A helical surface that mixes charged, polar and greasy side chains poses a problem of fit: a binder must cover the hydrocarbon while offering partners to any polar groups it cuts off from water. Here that surface belongs to a helix-turn-helix protein from Actinomycetota, possibly one domain of it, and the binder is a nanobody.

Target sequence: MLTPERWSEFADLLDQTRKTRHLSIRATARLAGVPATTVQGWLDGTHNPSPTSRPQFLRLVSELGLDQKLPPGC

Starting nanobody: EVQLVESGGGLVQPGRSLTLSCAASGSKSSGQLMGWYRQAPGKQRELVAAIWDGVTIYADSVKGRFTISRDNAKNSIYLQMNSLRPEDTALYYCARSNSRRHGYSYWGQGTQVTVSS

Co-folded model of the target and the binder:
Amino acid sequence: MLTPERWSEFADLLDQTRKTRHLSIRATARLAGVPATTVQGWLDGTHNPSPTSRPQFLRLVSELGLDQKLPPGC
Amino acid sequence: EVQLVESGGGLVQPGRSLTLSCAASGSKSSGQLMGWYRQAPGKQRELVAAIWDGVTIYADSVKGRFTISRDNAKNSIYLQMNSLRPEDTALYYCARSNSRRHGYSYWGQGTQVTVSS
């Protein structure tokens, strides 16, 4: 998992990427298969995804084209 | 304090190339996510390209024509813009994340790119 600073910056990248796809928070949540509050938690930049939601998080990262560019330890 | 200085803008004909540069200084609260944004008259500012620790993203409108790169030794990022089109005309801004304030970025003053016959 990323350090808090790196997670915060990845969360910003994720937020910018969803915006380039014109995805609202709700649409992003639907794409990931999680509640909108879970997506908001990912994007707030303070916490890594929970172990329970990690598979959905990684699927979203892949759907947005970011998975092959993740730094080691994600 | 973080300072960002853009350069390399200008007036060019369609189909030509330009390279934009952004030199960053200061280290307190500065993050590693950097990017290029642009704003055309009457339009909202939009992300053009971003780079974070080797991860790059591009707006669909510039994919394949623009390349973002980073030189850590010079604390700088670059935007290589090829096959320029009139719709690329905009004020181009460099931005850098704030590691202490999530969602807040430092911005440069911008460099004008005009693509016209």

All structures and binding outcomes here are computed, and none comes from an experiment. Nanobody residues are numbered sequentially, without an antibody numbering scheme. Each round mutates the incumbent, the best nanobody so far.

In round 1, S99N is predicted to disfavor complex formation. S99, in CDR3, rests against target E5. Asparagine is also polar, but its larger amide may not fit there. The variant cannot be placed reliably on the target, so the cause is uncertain, and serine stays.

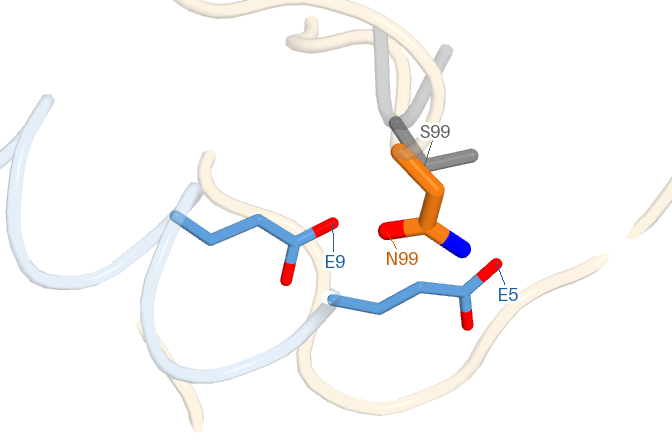
S99N overlaid on the earlier pose, with the old side chain in gray, the new one in orange, and target E5 and E9 in blue. Each close-up shows one of several predicted models, with close polar atoms joined by dashes; the text goes by what most predictions agree on, which may be fewer bonds.

In round 2, incorporating L33I is predicted to reduce affinity. L33, in CDR1, lies against target D12 and L13, whereas the variant has no dependable binding geometry. Isoleucine is the same size but branches nearer the backbone, which suggests that shape matters here as well as greasiness. Leucine stays.

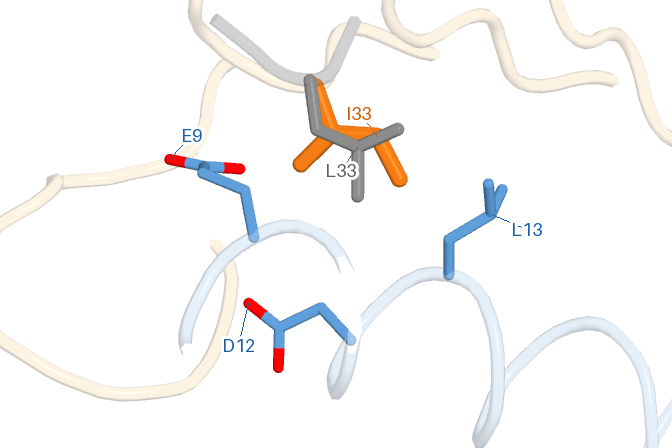
L33I beside target E9, D12 and L13.

Introducing W52V in round 3 is expected to lower binding. This CDR2 tryptophan spans target L2, R6, E9, F10, L13 and P71, and hydrogen-bonds to E9. Valine has neither the broad ring nor its NH donor, a plausible reason why no convincing complex emerges. Tryptophan is retained.

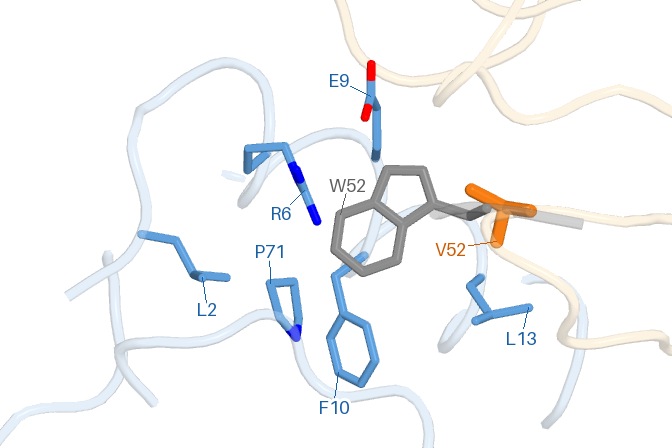
W52V among target L2, R6, E9, F10, L13 and P71.

Of the incumbent and round 4's V55I variant, the better predicted binder is the variant. V55, in CDR2, sits against target L13 and K69, while isoleucine only grazes these, along with L66 and Q68. Elsewhere, binder Q32 settles against target E9, but the hydrogen bonds from binder Y37 to target Q16 and from the binder's G103 backbone to target D12 disappear. The extra carbon may improve nonpolar coverage, though these contacts do not clearly explain the gain. V55I is carried forward.

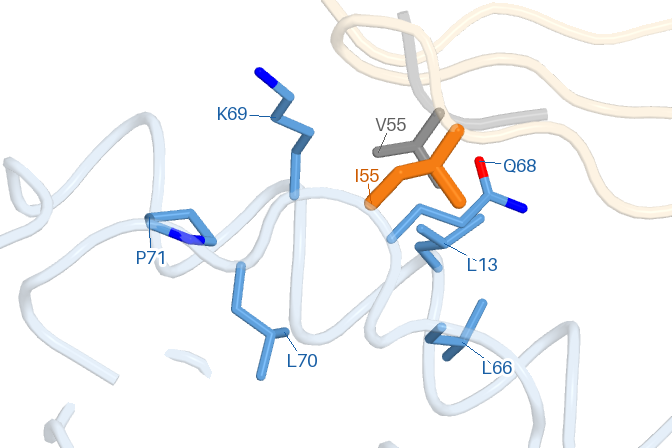
V55I near target L13, L66, Q68 and K69.

After D53T in round 5, the nanobody is expected to bind far more loosely. D53, in CDR2, forms a salt bridge with target R6. Neutral threonine cannot replace that charge pairing, which may be why the variant's placement becomes uncertain. Aspartate stays.

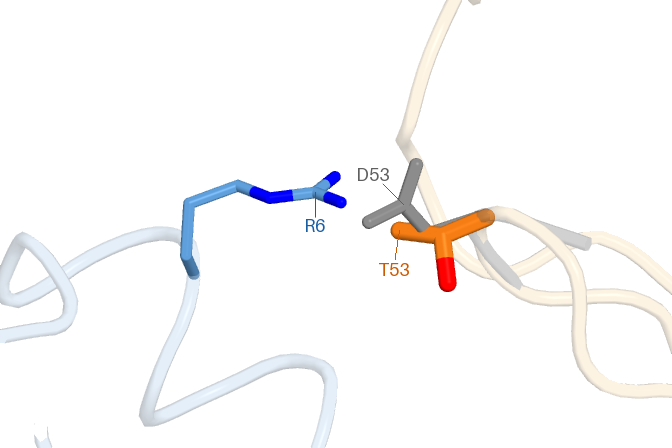
D53T overlaid on the earlier pose, next to target R6.

In round 6, H102R leaves modelled complex formation about the same. H102, in CDR3, hydrogen-bonds to target S8, D12 and the backbone of L43 and D44, and lies against A11, D44 and G45. Arginine keeps the backbone bonds, shifts its packing to S8 and D12, and forms a salt bridge with D12. Binder Y104 also gains a hydrogen bond to target Q16, among other shifts. One polar network seems to stand in for another, and the incumbent remains.

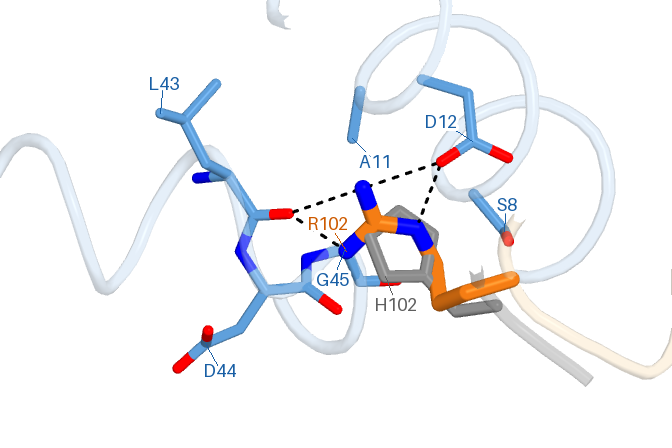
H102R with target S8, A11, D12, L43, D44 and G45.

Incorporating I57R in round 7 is predicted to reduce affinity sharply. I57, in CDR2, covers target L13, Q16 and T17, and the variant yields no trustworthy pose. A long, charged side chain is probably costly to bury against this uncharged patch. Isoleucine stays.

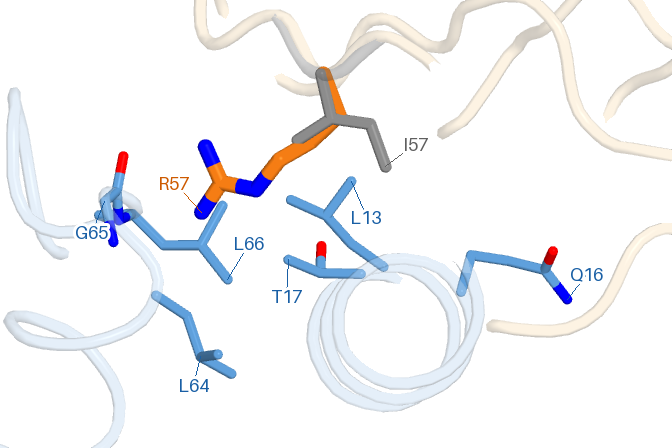
I57R overlaid on the earlier pose, near target L13, Q16, T17 and L66.

Introducing A50S+S97A in round 8 is expected to leave binding essentially intact. A50, in CDR2, only brushes target L13, whereas serine there hydrogen-bonds to target Q16. In CDR3, S97 has marginal contact with target E9 and D12, and alanine keeps only a light touch on E9. Binder L33 also gains a backbone hydrogen bond to target E9. The mutations may each be neutral or may cancel, and neither is kept.

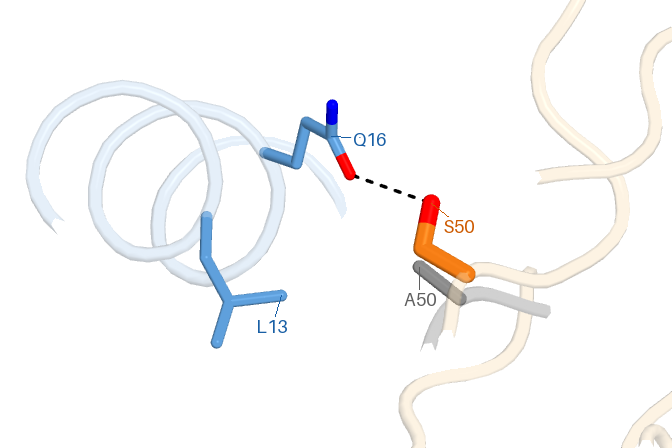
A50S beside target L13 and Q16.

Between the incumbent and round 9's H102F variant, the predicted advantage lies with the incumbent, by a wide margin. Phenylalanine preserves a flat ring but cannot make histidine's hydrogen bonds to target S8, D12, L43 and D44, and the variant finds no well-defined position. Since arginine is tolerated, hydrogen bonding appears to matter more here than aromatic character.

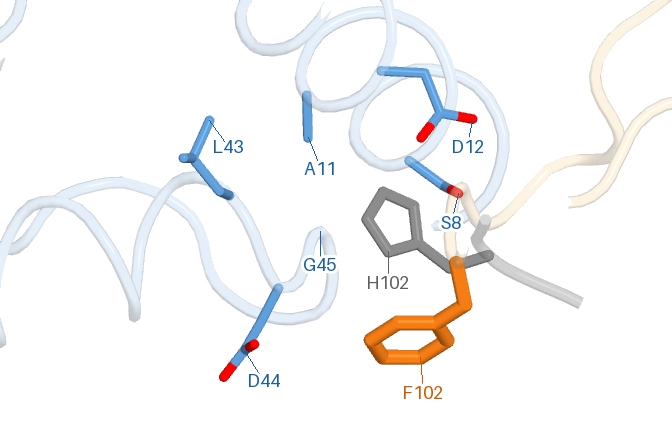
H102F overlaid on the earlier pose, with target S8, D12, L43 and D44.

After Q32H in round 10, the nanobody is predicted to bind more tightly. In the incumbent, this CDR1 glutamine simply leans on target E9. Histidine keeps that contact and adds a hydrogen bond, perhaps because its rigid ring holds a donor toward the carboxylate. Its neighbors adjust too: the binder's L33 backbone bonds to target E9, binder Y37 regains target Q16, and binder I55 closes on target L13. Binder W52 gives up its bond to E9 and its contact with L13. Q32H joins the incumbent.

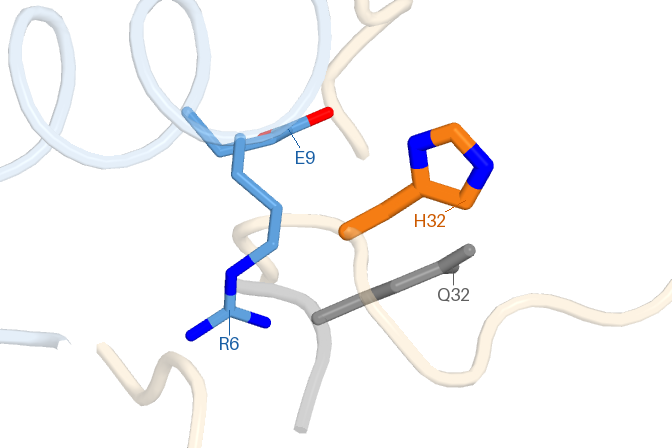
Q32H next to target R6 and E9.

In round 11, I55Y is expected to disfavor complex formation strongly. I55 now rests on target L13 and K69. Tyrosine keeps both, reaches target F10 and hydrogen-bonds to the backbone of K69 and L70, so the contacts do not explain the loss. The bulky ring may carry a cost in strain or in shedding water that outweighs its extra interactions. Isoleucine stays.

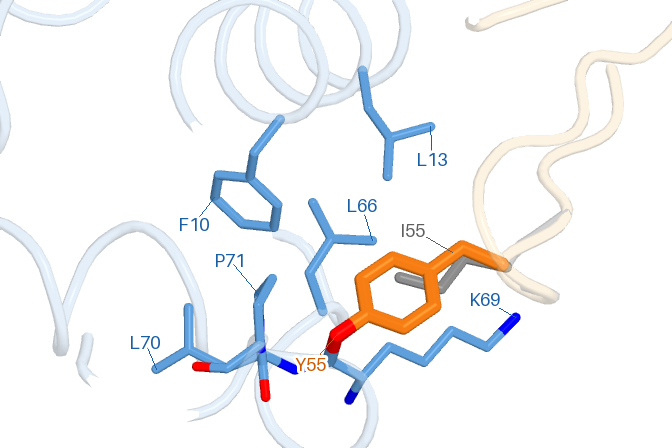
I55Y among target F10, L13, K69 and L70.

Incorporating I57V in round 12 is predicted to reduce affinity. Valine still meets target L13 and T17 but, being a carbon shorter, no longer reaches Q16. Together with the arginine result, this suggests a need for a nonpolar side chain long enough to cover the patch. I57 is retained.

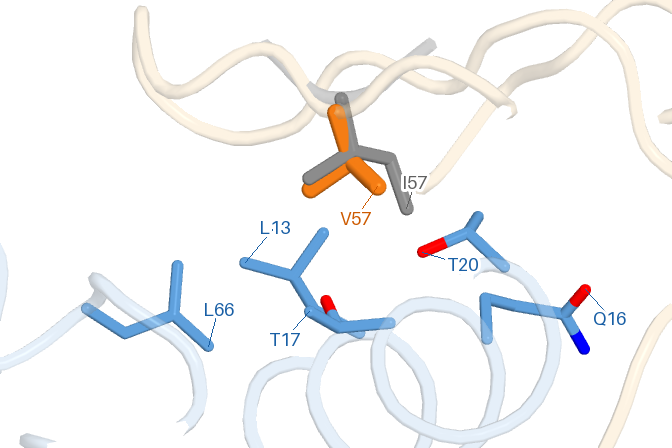
I57V near target L13, Q16 and T17.

Introducing T56A+S105R in round 13 is expected to raise binding. T56, in CDR2, only skims target K69, and alanine makes no lasting contact. In CDR3, S105 has no steady partner, whereas arginine forms a salt bridge with target D12. Binder H102 gains contacts with target S8 and A11, while binder S99 loses its hold on target E5, S8 and E9. The salt bridge is an appealing explanation, but neither mutation is tested alone, so the gain belongs to the pair. Both are carried forward.

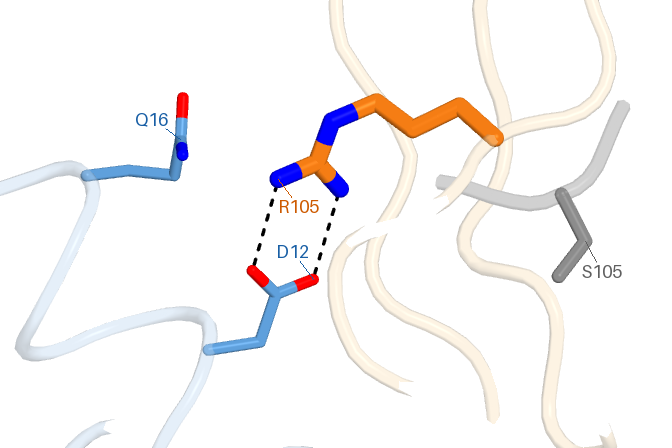
S105R with target D12 and Q16.

After L33K+D53Q in round 14, the nanobody is predicted to bind much more loosely. Lysine puts a charge where leucine covers target D12 and L13, and glutamine removes the charge that pairs with target R6. Either could do harm, as earlier mutations at both positions suggest, but without a reliable structure or separate variants their shares are unknown. The incumbent stands.

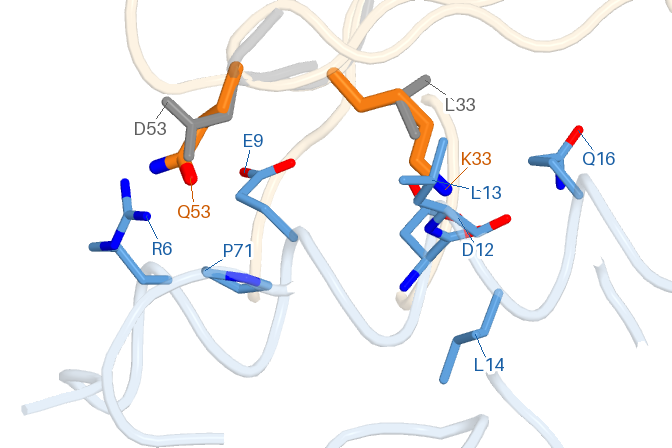
L33K+D53Q overlaid on the earlier pose, near target R6, E9, D12 and L13.

In round 15, G54D is expected to leave complex formation largely unaffected. This CDR2 glycine makes no consistent contact, and aspartate only just reaches target K69. A loose, probably water-exposed approach between opposite charges would contribute little. Glycine stays.

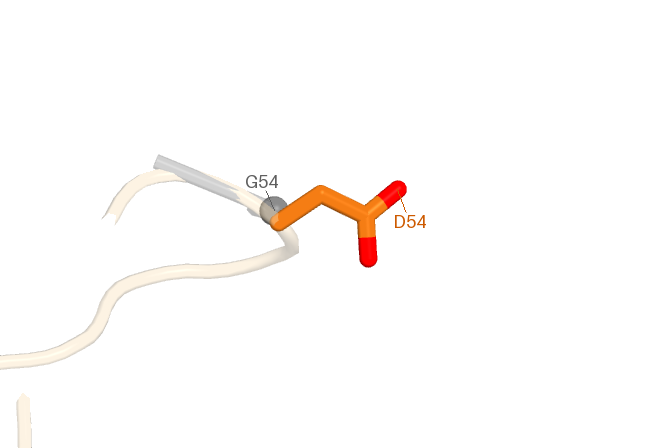
G54D, with no target residue close enough to be drawn.

Of the incumbent and round 16's H102P+R105Y variant, the incumbent is predicted to be far the better binder. Proline has only glancing contact with target S8 and D44, losing histidine's hydrogen bonds to S8 and the L43 backbone. Tyrosine lies against target D12 and hydrogen-bonds to D12 and Q16, but forfeits the salt bridge. Lost polar contacts and proline's constraint on the loop may both contribute, and neither mutation is kept.

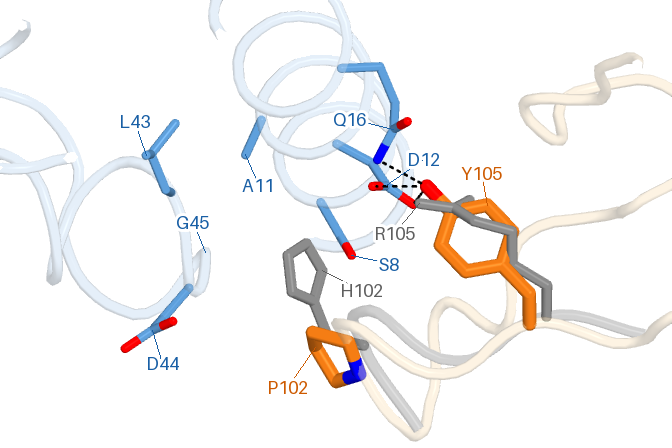
H102P+R105Y with target S8, D12, Q16, L43 and D44.

The best design overall carries Q32H+V55I+T56A+S105R. It is predicted to bind far better than the start, and its interface is modelled with confidence.

Final nanobody: EVQLVESGGGLVQPGRSLTLSCAASGSKSSGHLMGWYRQAPGKQRELVAAIWDGIAIYADSVKGRFTISRDNAKNSIYLQMNSLRPEDTALYYCARSNSRRHGYRYWGQGTQVTVSS

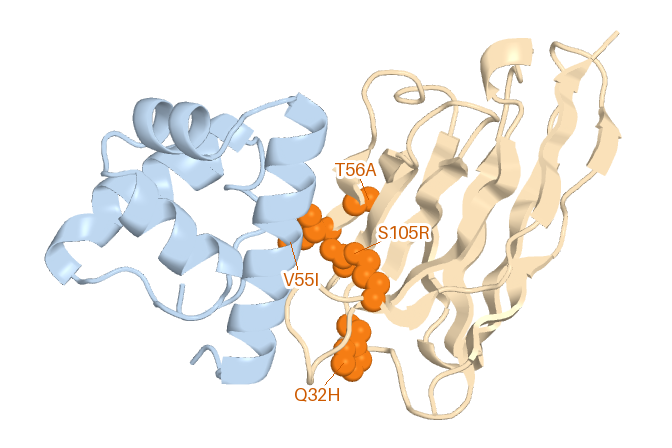
The final complex, with the target in pale blue, the binder in pale orange and the side chains that differ from the start as orange spheres.

Against this target, the predictions favor closely fitted aliphatic side chains around its L13: leucine at binder position 33 and isoleucine at 55 and 57. Beside them, the broad ring of binder W52 covers target R6, E9, F10 and P71. The framework extends the modelled interface, with Y37 bonding to target Q16 and L47 resting on target T20, though neither position is varied.

Around this center, the predictions favor matched polar partners: an acid at binder position 53 for target R6, histidine at 32 for target E9, and histidine or arginine at 102 to bond with the target backbone near L43. Arginine at 105, facing target D12, is favored in combination with alanine at 56, and serine is preferred to asparagine at 99. The changes to avoid are shrinking 52 or 57, altering the branching at 33, placing tyrosine at 55 or arginine at 57, neutralizing 53, and stripping 102 of its hydrogen bonds.